# Reading substitutions in a minibinder against a Tubulin/FtsZ protein

The target is a Tubulin/FtsZ GTPase domain-containing protein from Aliarcobacter.

Target sequence: MKKITIVGLGNMGLNFINSVNKDFKKNISDIEINSLLLIPKELDKDFIINNIQKNHQIFVVAGLGGSTSNALIELVDILKRIDINPNVIVLKPFAFEGKEKVELANSVIEKLNDSLNNLKIFDNNDIDSLGDKNLPMKEMFTLMDKNIFEFIIKKASM

Starting minibinder: SKAEEQAAMIKKLIGLARGAIKEGGEVKAVKQLIKLLVREVKHFEKDEGPDNAEVLKFKKQALEIIKAAEKKYGIDLSDFIKELFNN

Co-folded model of the target and the binder:
Amino acid sequence: MKKITIVGLGNMGLNFINSVNKDFKKNISDIEINSLLLIPKELDKDFIINNIQKNHQIFVVAGLGGSTSNALIELVDILKRIDINPNVIVLKPFAFEGKEKVELANSVIEKLNDSLNNLKIFDNNDIDSLGDKNLPMKEMFTLMDKNIFEFIIKKASM
Amino acid sequence: SKAEEQAAMIKKLIGLARGAIKEGGEVKAVKQLIKLLVREVKHFEKDEGPDNAEVLKFKKQALEIIKAAEKKYGIDLSDFIKELFNN
């Protein structure tokens, strides 16, 4: 049986983990799925070491553009120091959130690309292409989260 | 509640739209934001009714944002106005 841990970082990570635990994982019986929530301002190396299972595939999920952006770099460094090479999945902010957030997200992606082979980028700006009808934003975000989860399951199954 | 979550999302979109127009954000980004704002107001209207006080307030605010964008960028957004007040 394949075993994974999904590490959610920040508010986007929390919302994603909640969707996985309440809904998405219900149809998954051949993969053991653990969840871990980390708070950007309170990254604790000892907590991470004690709660990360090295025999699991590790998937880190974070939204970029805010305070989580720099915390993600720190988290990846912590994981690498304990010989974990995580699969990192990031969600880029909408362009309308402002130039500063977009530039910060792009800067973090560049830094991660230099050090990771397992970076997957999702983009909020693609949200209108996820469905073929006029959905409320909450349902559009759920579709985005579902696409992220399907990527994780596909990657874990390889 | 669902109604409180929808209203909070609309208020957030209004704030973002006002900021983006004030800062002279990209036309494409402002149009996407207006599209999402109108869509969310119409869903709120469908759920709460066309005579709901908050629906009327949000429609007024959305219209003001669309007009400000038309003026700022010299563009025609009448299709969004039609959608906002459409039957």

All structures and outcomes here are computed predictions, so experiments might show something different.

## 1. E5D/L36A/R39L

Problem: How does the binder fare with E5D in helix 1 and L36A/R39L in helix 2?

Solution: It ranks far worse, so the start remains the running best. Originally, binder E5 and R39 form salt bridges with target K138 and D128, respectively, while binder L36 rests against target F96 and M137. The candidate cannot be placed reliably on the target. Lost charge pairing and lost hydrophobic bulk are both plausible causes.

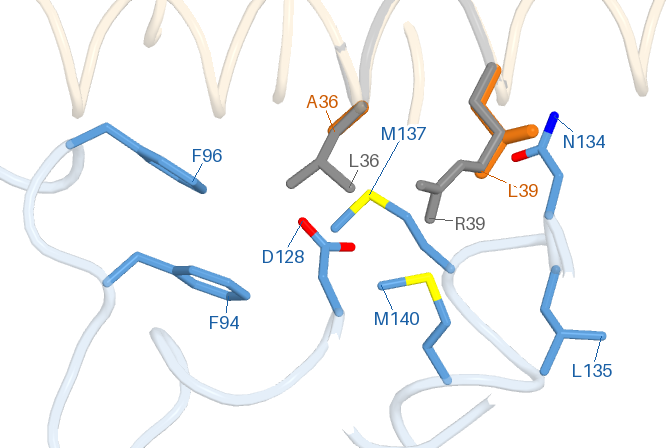
L36A/R39L overlaid on the earlier pose near target F96, D128 and M137, with old side chains gray, new ones orange and target residues blue. Here and below, any dashes link polar atoms that lie close in one sampled model; the text goes by what most predictions agree on, which may be fewer bonds.

## 2. L36V

Problem: What follows from L36V alone, in helix 2?

Solution: Binding is predicted to be far weaker, and the start is kept. Leucine reaches target F96 and M137, whereas valine yields no dependable model of the complex. Valine is also hydrophobic, but it is shorter and less suited to a helix, so reach or helix stability may matter here.

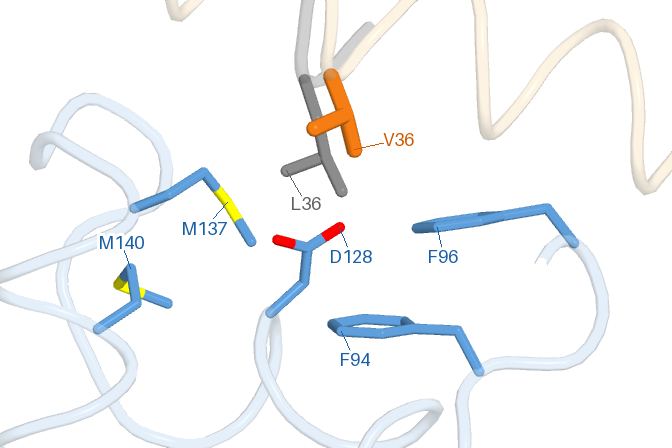
L36V beside target F94, F96, M137 and M140.

## 3. Q32L

Problem: Q32L exchanges a polar side chain in helix 2 for a nonpolar one. What is the effect?

Solution: The candidate ranks better and becomes the running best. Glutamine only grazes the target around F94, F96 and D128, while leucine settles against F96, probably giving the aromatic ring a better hydrophobic partner. Binder R39 also gains contact with target K133, including a hydrogen bond to its backbone.

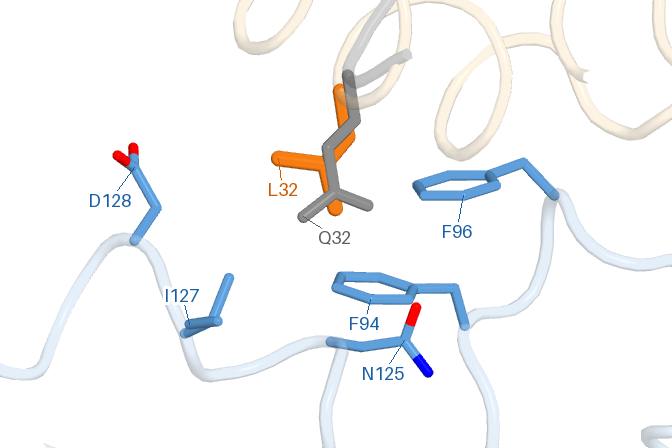
Q32L among target F94, F96, N125, I127 and D128.

## 4. L33M/K35H/H43E

Problem: How does L33M/K35H/H43E, all in helix 2, compare with the running best?

Solution: It is predicted to destabilize the complex greatly and is dropped. In the running best, L33 touches target F96, K35 pairs with target D128, and H43 hydrogen-bonds to the backbone of target N134. No trustworthy arrangement emerges for the candidate. Mostly neutral histidine would be a poor replacement for lysine in a salt bridge, though any of the substitutions could contribute.

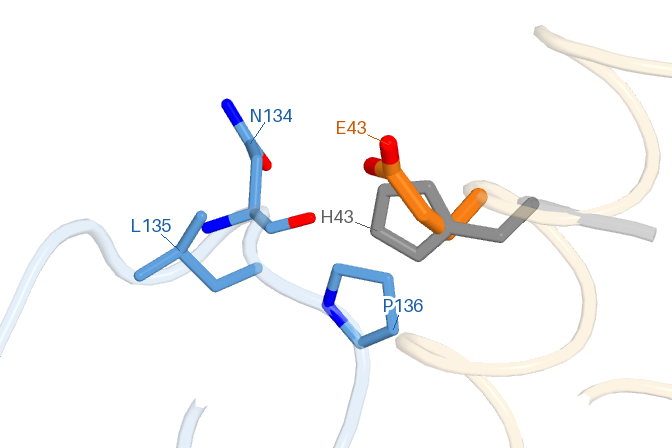
H43E near target N134, L135 and P136.

## 5. A69V

Problem: What does A69V, in helix 3, do?

Solution: It is expected to help and is carried forward with Q32L. Neither alanine nor valine keeps contact with the target, so direct contacts do not explain the gain. Binder L36 newly meets target F94, which may reflect a small shift in how the helices sit.

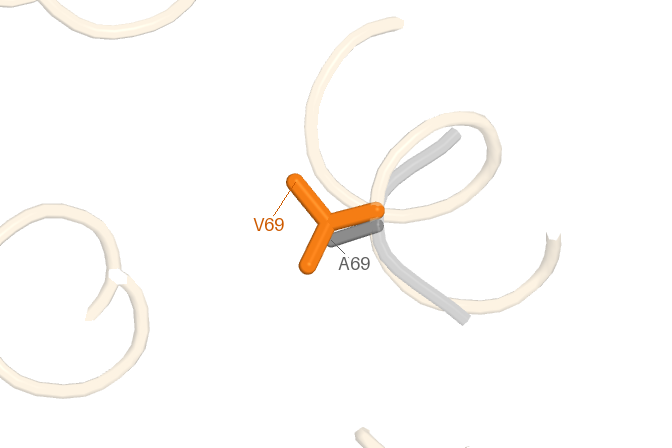
A69V in the binder, with no target residue close enough to draw.

## 6. L16Y

Problem: L16Y puts an aromatic ring on helix 1. How does this candidate fare?

Solution: It is predicted to bind more tightly and takes over as the running best. Tyrosine preserves leucine's contact with target F96 and extends to target E97, with which it forms a hydrogen bond. Binder L13 now reaches target F96 too. A ring with a polar tip plausibly suits this boundary between hydrophobic and acidic surface.

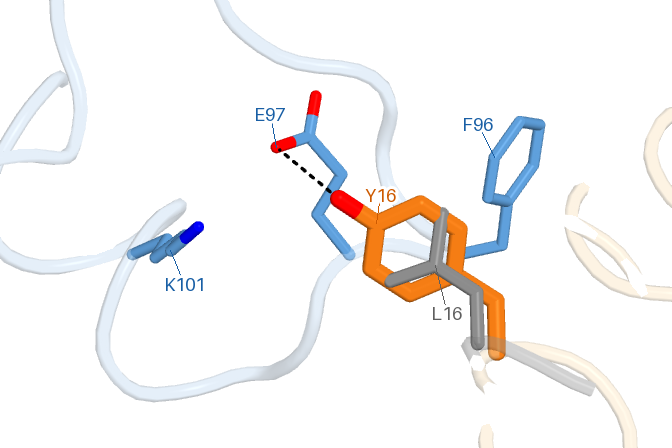
L16Y beside target F96, E97 and K101.

## 7. L36M

Problem: What happens when L36M gives helix 2 a longer, unbranched side chain?

Solution: The candidate ranks worse, so leucine stays. Methionine still meets target F94, F96 and M137 but loses M140. Binder L13 also loses target M137, and binder R39 no longer lies against target N134. Together with the valine result, this suggests that leucine's shape matters as well as its hydrophobicity.

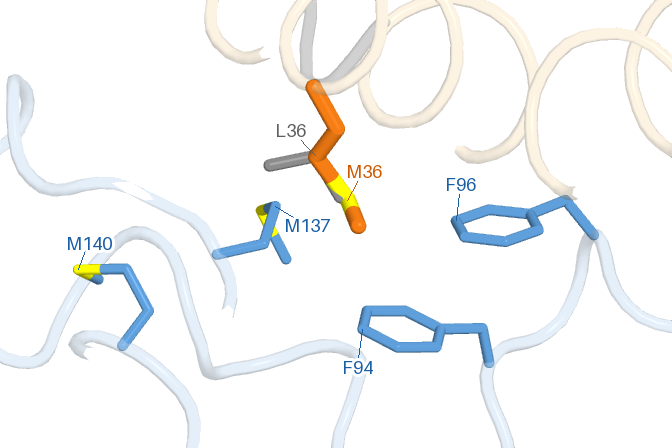
L36M among target F94, F96, M137 and M140.

## 8. G25L/L33V/H43W

Problem: What comes of combining G25L, in a binder loop, with L33V/H43W in helix 2?

Solution: The combination is predicted to stabilize the complex, and all three substitutions enter the running best. Where glycine has no lasting contact, L25 lies against target F96 and K99. Nearby, binder E23 now touches K99 and hydrogen-bonds to its backbone.

Binder V33 retains the contact with target F96, and W43 keeps histidine's contacts with target N134, L135 and P136, backbone hydrogen bond included. The added coverage near the loop is a possible explanation, but G25L is not tested alone.

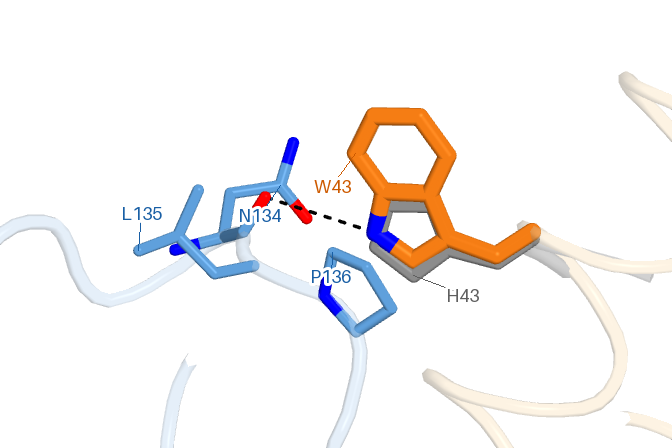
H43W beside target N134, L135 and P136.

## 9. A20L/E23R/L36R

Problem: Where does a candidate with A20L/E23R in helix 1 and L36R in helix 2 rank?

Solution: It ranks far worse and is discarded. Beforehand, binder A20 skims target F96, E23 engages target K99, and L36 sits among target F94, F96 and M137. The candidate's position on the target is too uncertain to read contacts from. Placing arginine's charge in that hydrophobic patch is probably costly, although the helix 1 substitutions may share the blame.

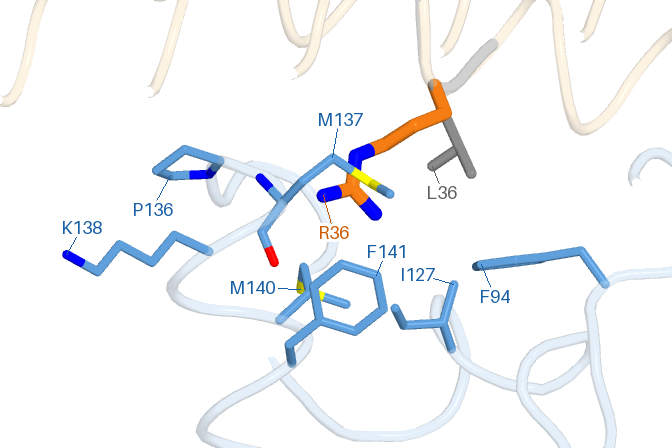
L36R overlaid on the earlier pose near target F94, M137, M140 and F141.

## 10. E5A

Problem: E5A removes a negative charge from helix 1. What is the result?

Solution: Predicted binding is about the same, and the running best keeps E5. Alanine gives up the salt bridge to target K138, while binder K35 gains closer contact with target D128. The lost bridge seems to contribute little, as is common when water competes for charged groups.

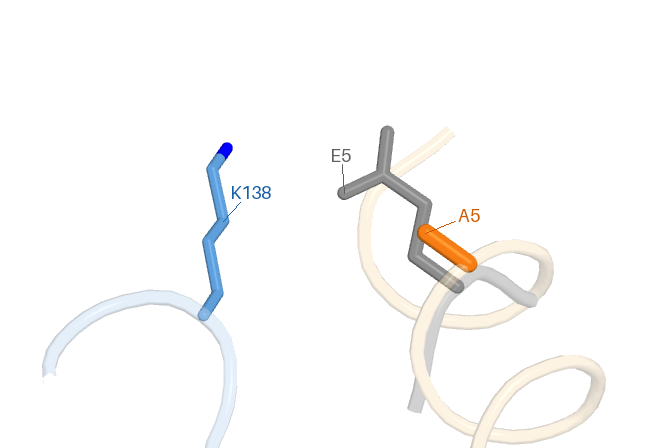
E5A near target K138.

## 11. E40D/W43N/K82D

Problem: How does the binder respond to E40D/W43N in helix 2 plus K82D in helix 4?

Solution: These substitutions are expected to hurt and are not kept. Binder D40 and N43 preserve the hydrogen bonds to the backbones of target M137 and N134, respectively, but N43 no longer lies against N134 and L135. Binder position 82 has no steady target partner either way.

Elsewhere, binder L13 loses target F96, while E23 and R39 gain contact with target G98 and K133. The smaller side chains on helix 2 may fit less closely, but their individual effects cannot be separated.

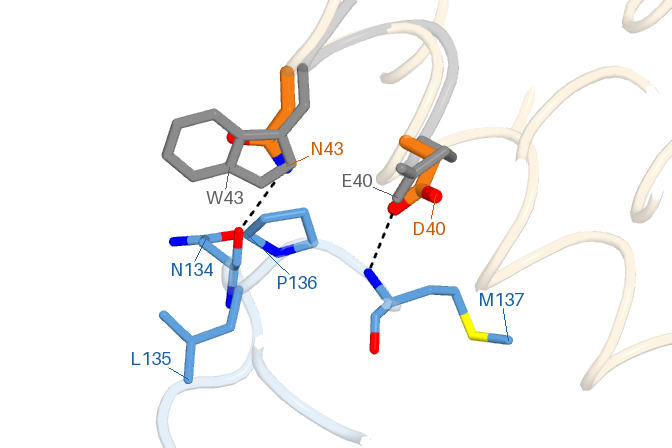
E40D/W43N beside target N134, L135, P136 and M137.

## 12. W43H

Problem: What if W43H alone returns this helix 2 position to histidine?

Solution: The ranking is essentially unchanged, and W43 stays. Histidine no longer rests against target N134, but it keeps the hydrogen bond to that backbone and still meets target L135 and P136. Either ring appears adequate, suggesting that tryptophan is not the main source of the gain in candidate 8.

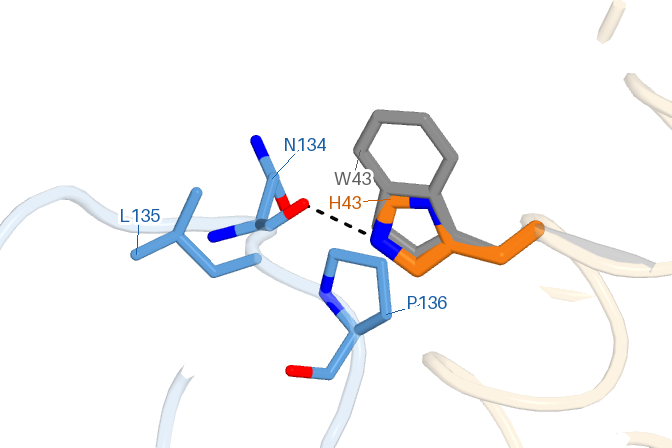
W43H near target N134, L135 and P136.

## 13. E5F/L32S/E40D

Problem: What is predicted for E5F in helix 1 together with L32S/E40D in helix 2?

Solution: The candidate is predicted to bind more weakly, so the running best stands. Binder F5 only brushes target K138, with no salt bridge. Binder L32 covers target F94 and F96, whereas serine scarcely reaches F96. Binder D40 holds the hydrogen bond to the target M137 backbone but loses P136. Candidates 3 and 10 make L32S a likelier cause than the lost salt bridge, though neither E40D nor the new phenylalanine is ruled out.

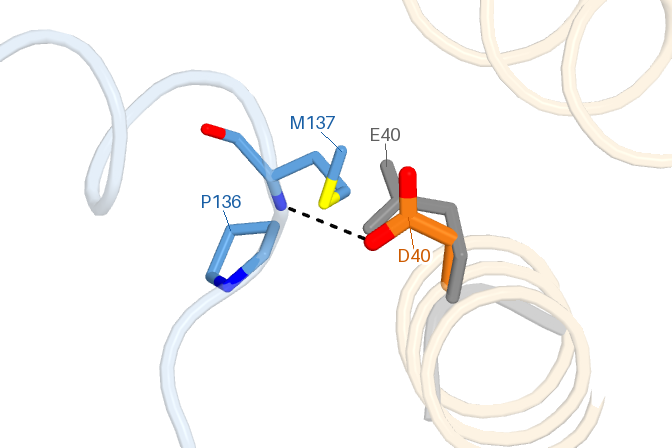
E40D beside target P136 and M137.

## 14. L13M

Problem: How does L13M, in helix 1, affect the design?

Solution: It ranks about level with the running best, which retains leucine. Methionine keeps target M137 but loses F96, and binder E23 picks up target G98. Other binder side chains still surround F96, which may explain the tolerance.

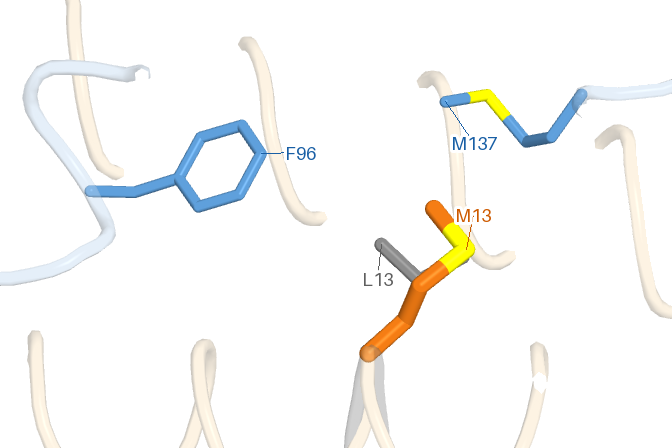
L13M near target F96 and M137.

## 15. Y16L

Problem: Y16L restores the starting residue at this helix 1 position. What follows?

Solution: Little change in binding is expected, and Y16 is retained. Leucine touches target F96 and E97 without the hydrogen bond, and binder L13 loses target F96. Tyrosine's advantage in candidate 6 thus seems to depend on context, and the substitutions adopted since may make it redundant.

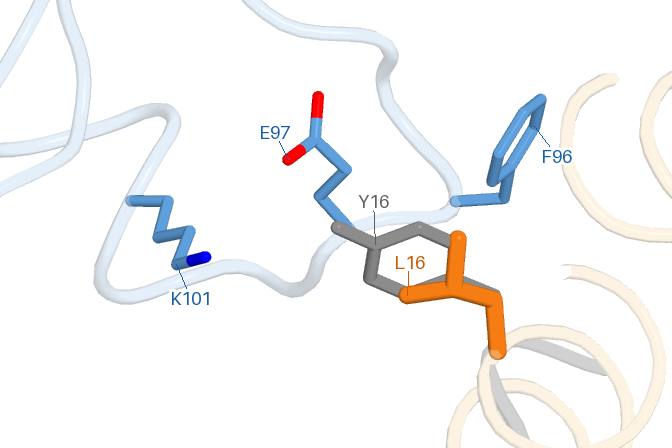
Y16L beside target F96, E97 and K101.

## The overall best and what the target favors

Candidate 8 is the overall best. It carries L16Y/G25L/Q32L/L33V/H43W/A69V, ranks far better than the start and has a confidently predicted interface.

Final minibinder: SKAEEQAAMIKKLIGYARGAIKEGLEVKAVKLVIKLLVREVKWFEKDEGPDNAEVLKFKKQALEIIKAVEKKYGIDLSDFIKELFNN

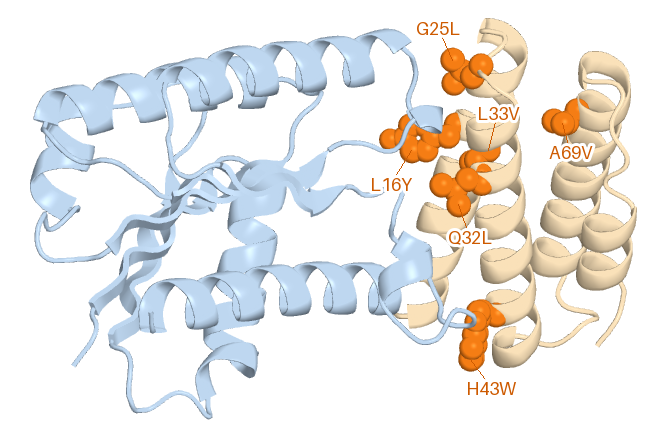
The final complex, with the target pale blue, the binder pale orange and side chains that differ from the start as orange spheres.

The predictions favor hydrophobic coverage of target F94, F96 and M137. Binder L36 is the clearest requirement, and leucine outranks glutamine at position 32. Binder M9, L13, L25, A29 and V33 complete the nonpolar surface. In the final design, position 13 also accepts methionine, and position 16 takes tyrosine or leucine. Away from the interface, valine is favored over alanine at position 69.

Around that patch, the favored models pair binder K35 and R39 with target D128. They also hydrogen-bond to the target backbone through binder E23, E40 and tryptophan or histidine at position 43. The individual worth of these interactions is uncertain, while the salt bridge from binder E5 appears optional.

Above all, the predictions argue against replacing binder L36, even with valine or methionine. On the less direct evidence of combined substitutions, they also discourage a small polar residue at binder position 32, loss of positive charge at 35 or 39, a shorter acid at 40, and glutamate or asparagine at 43.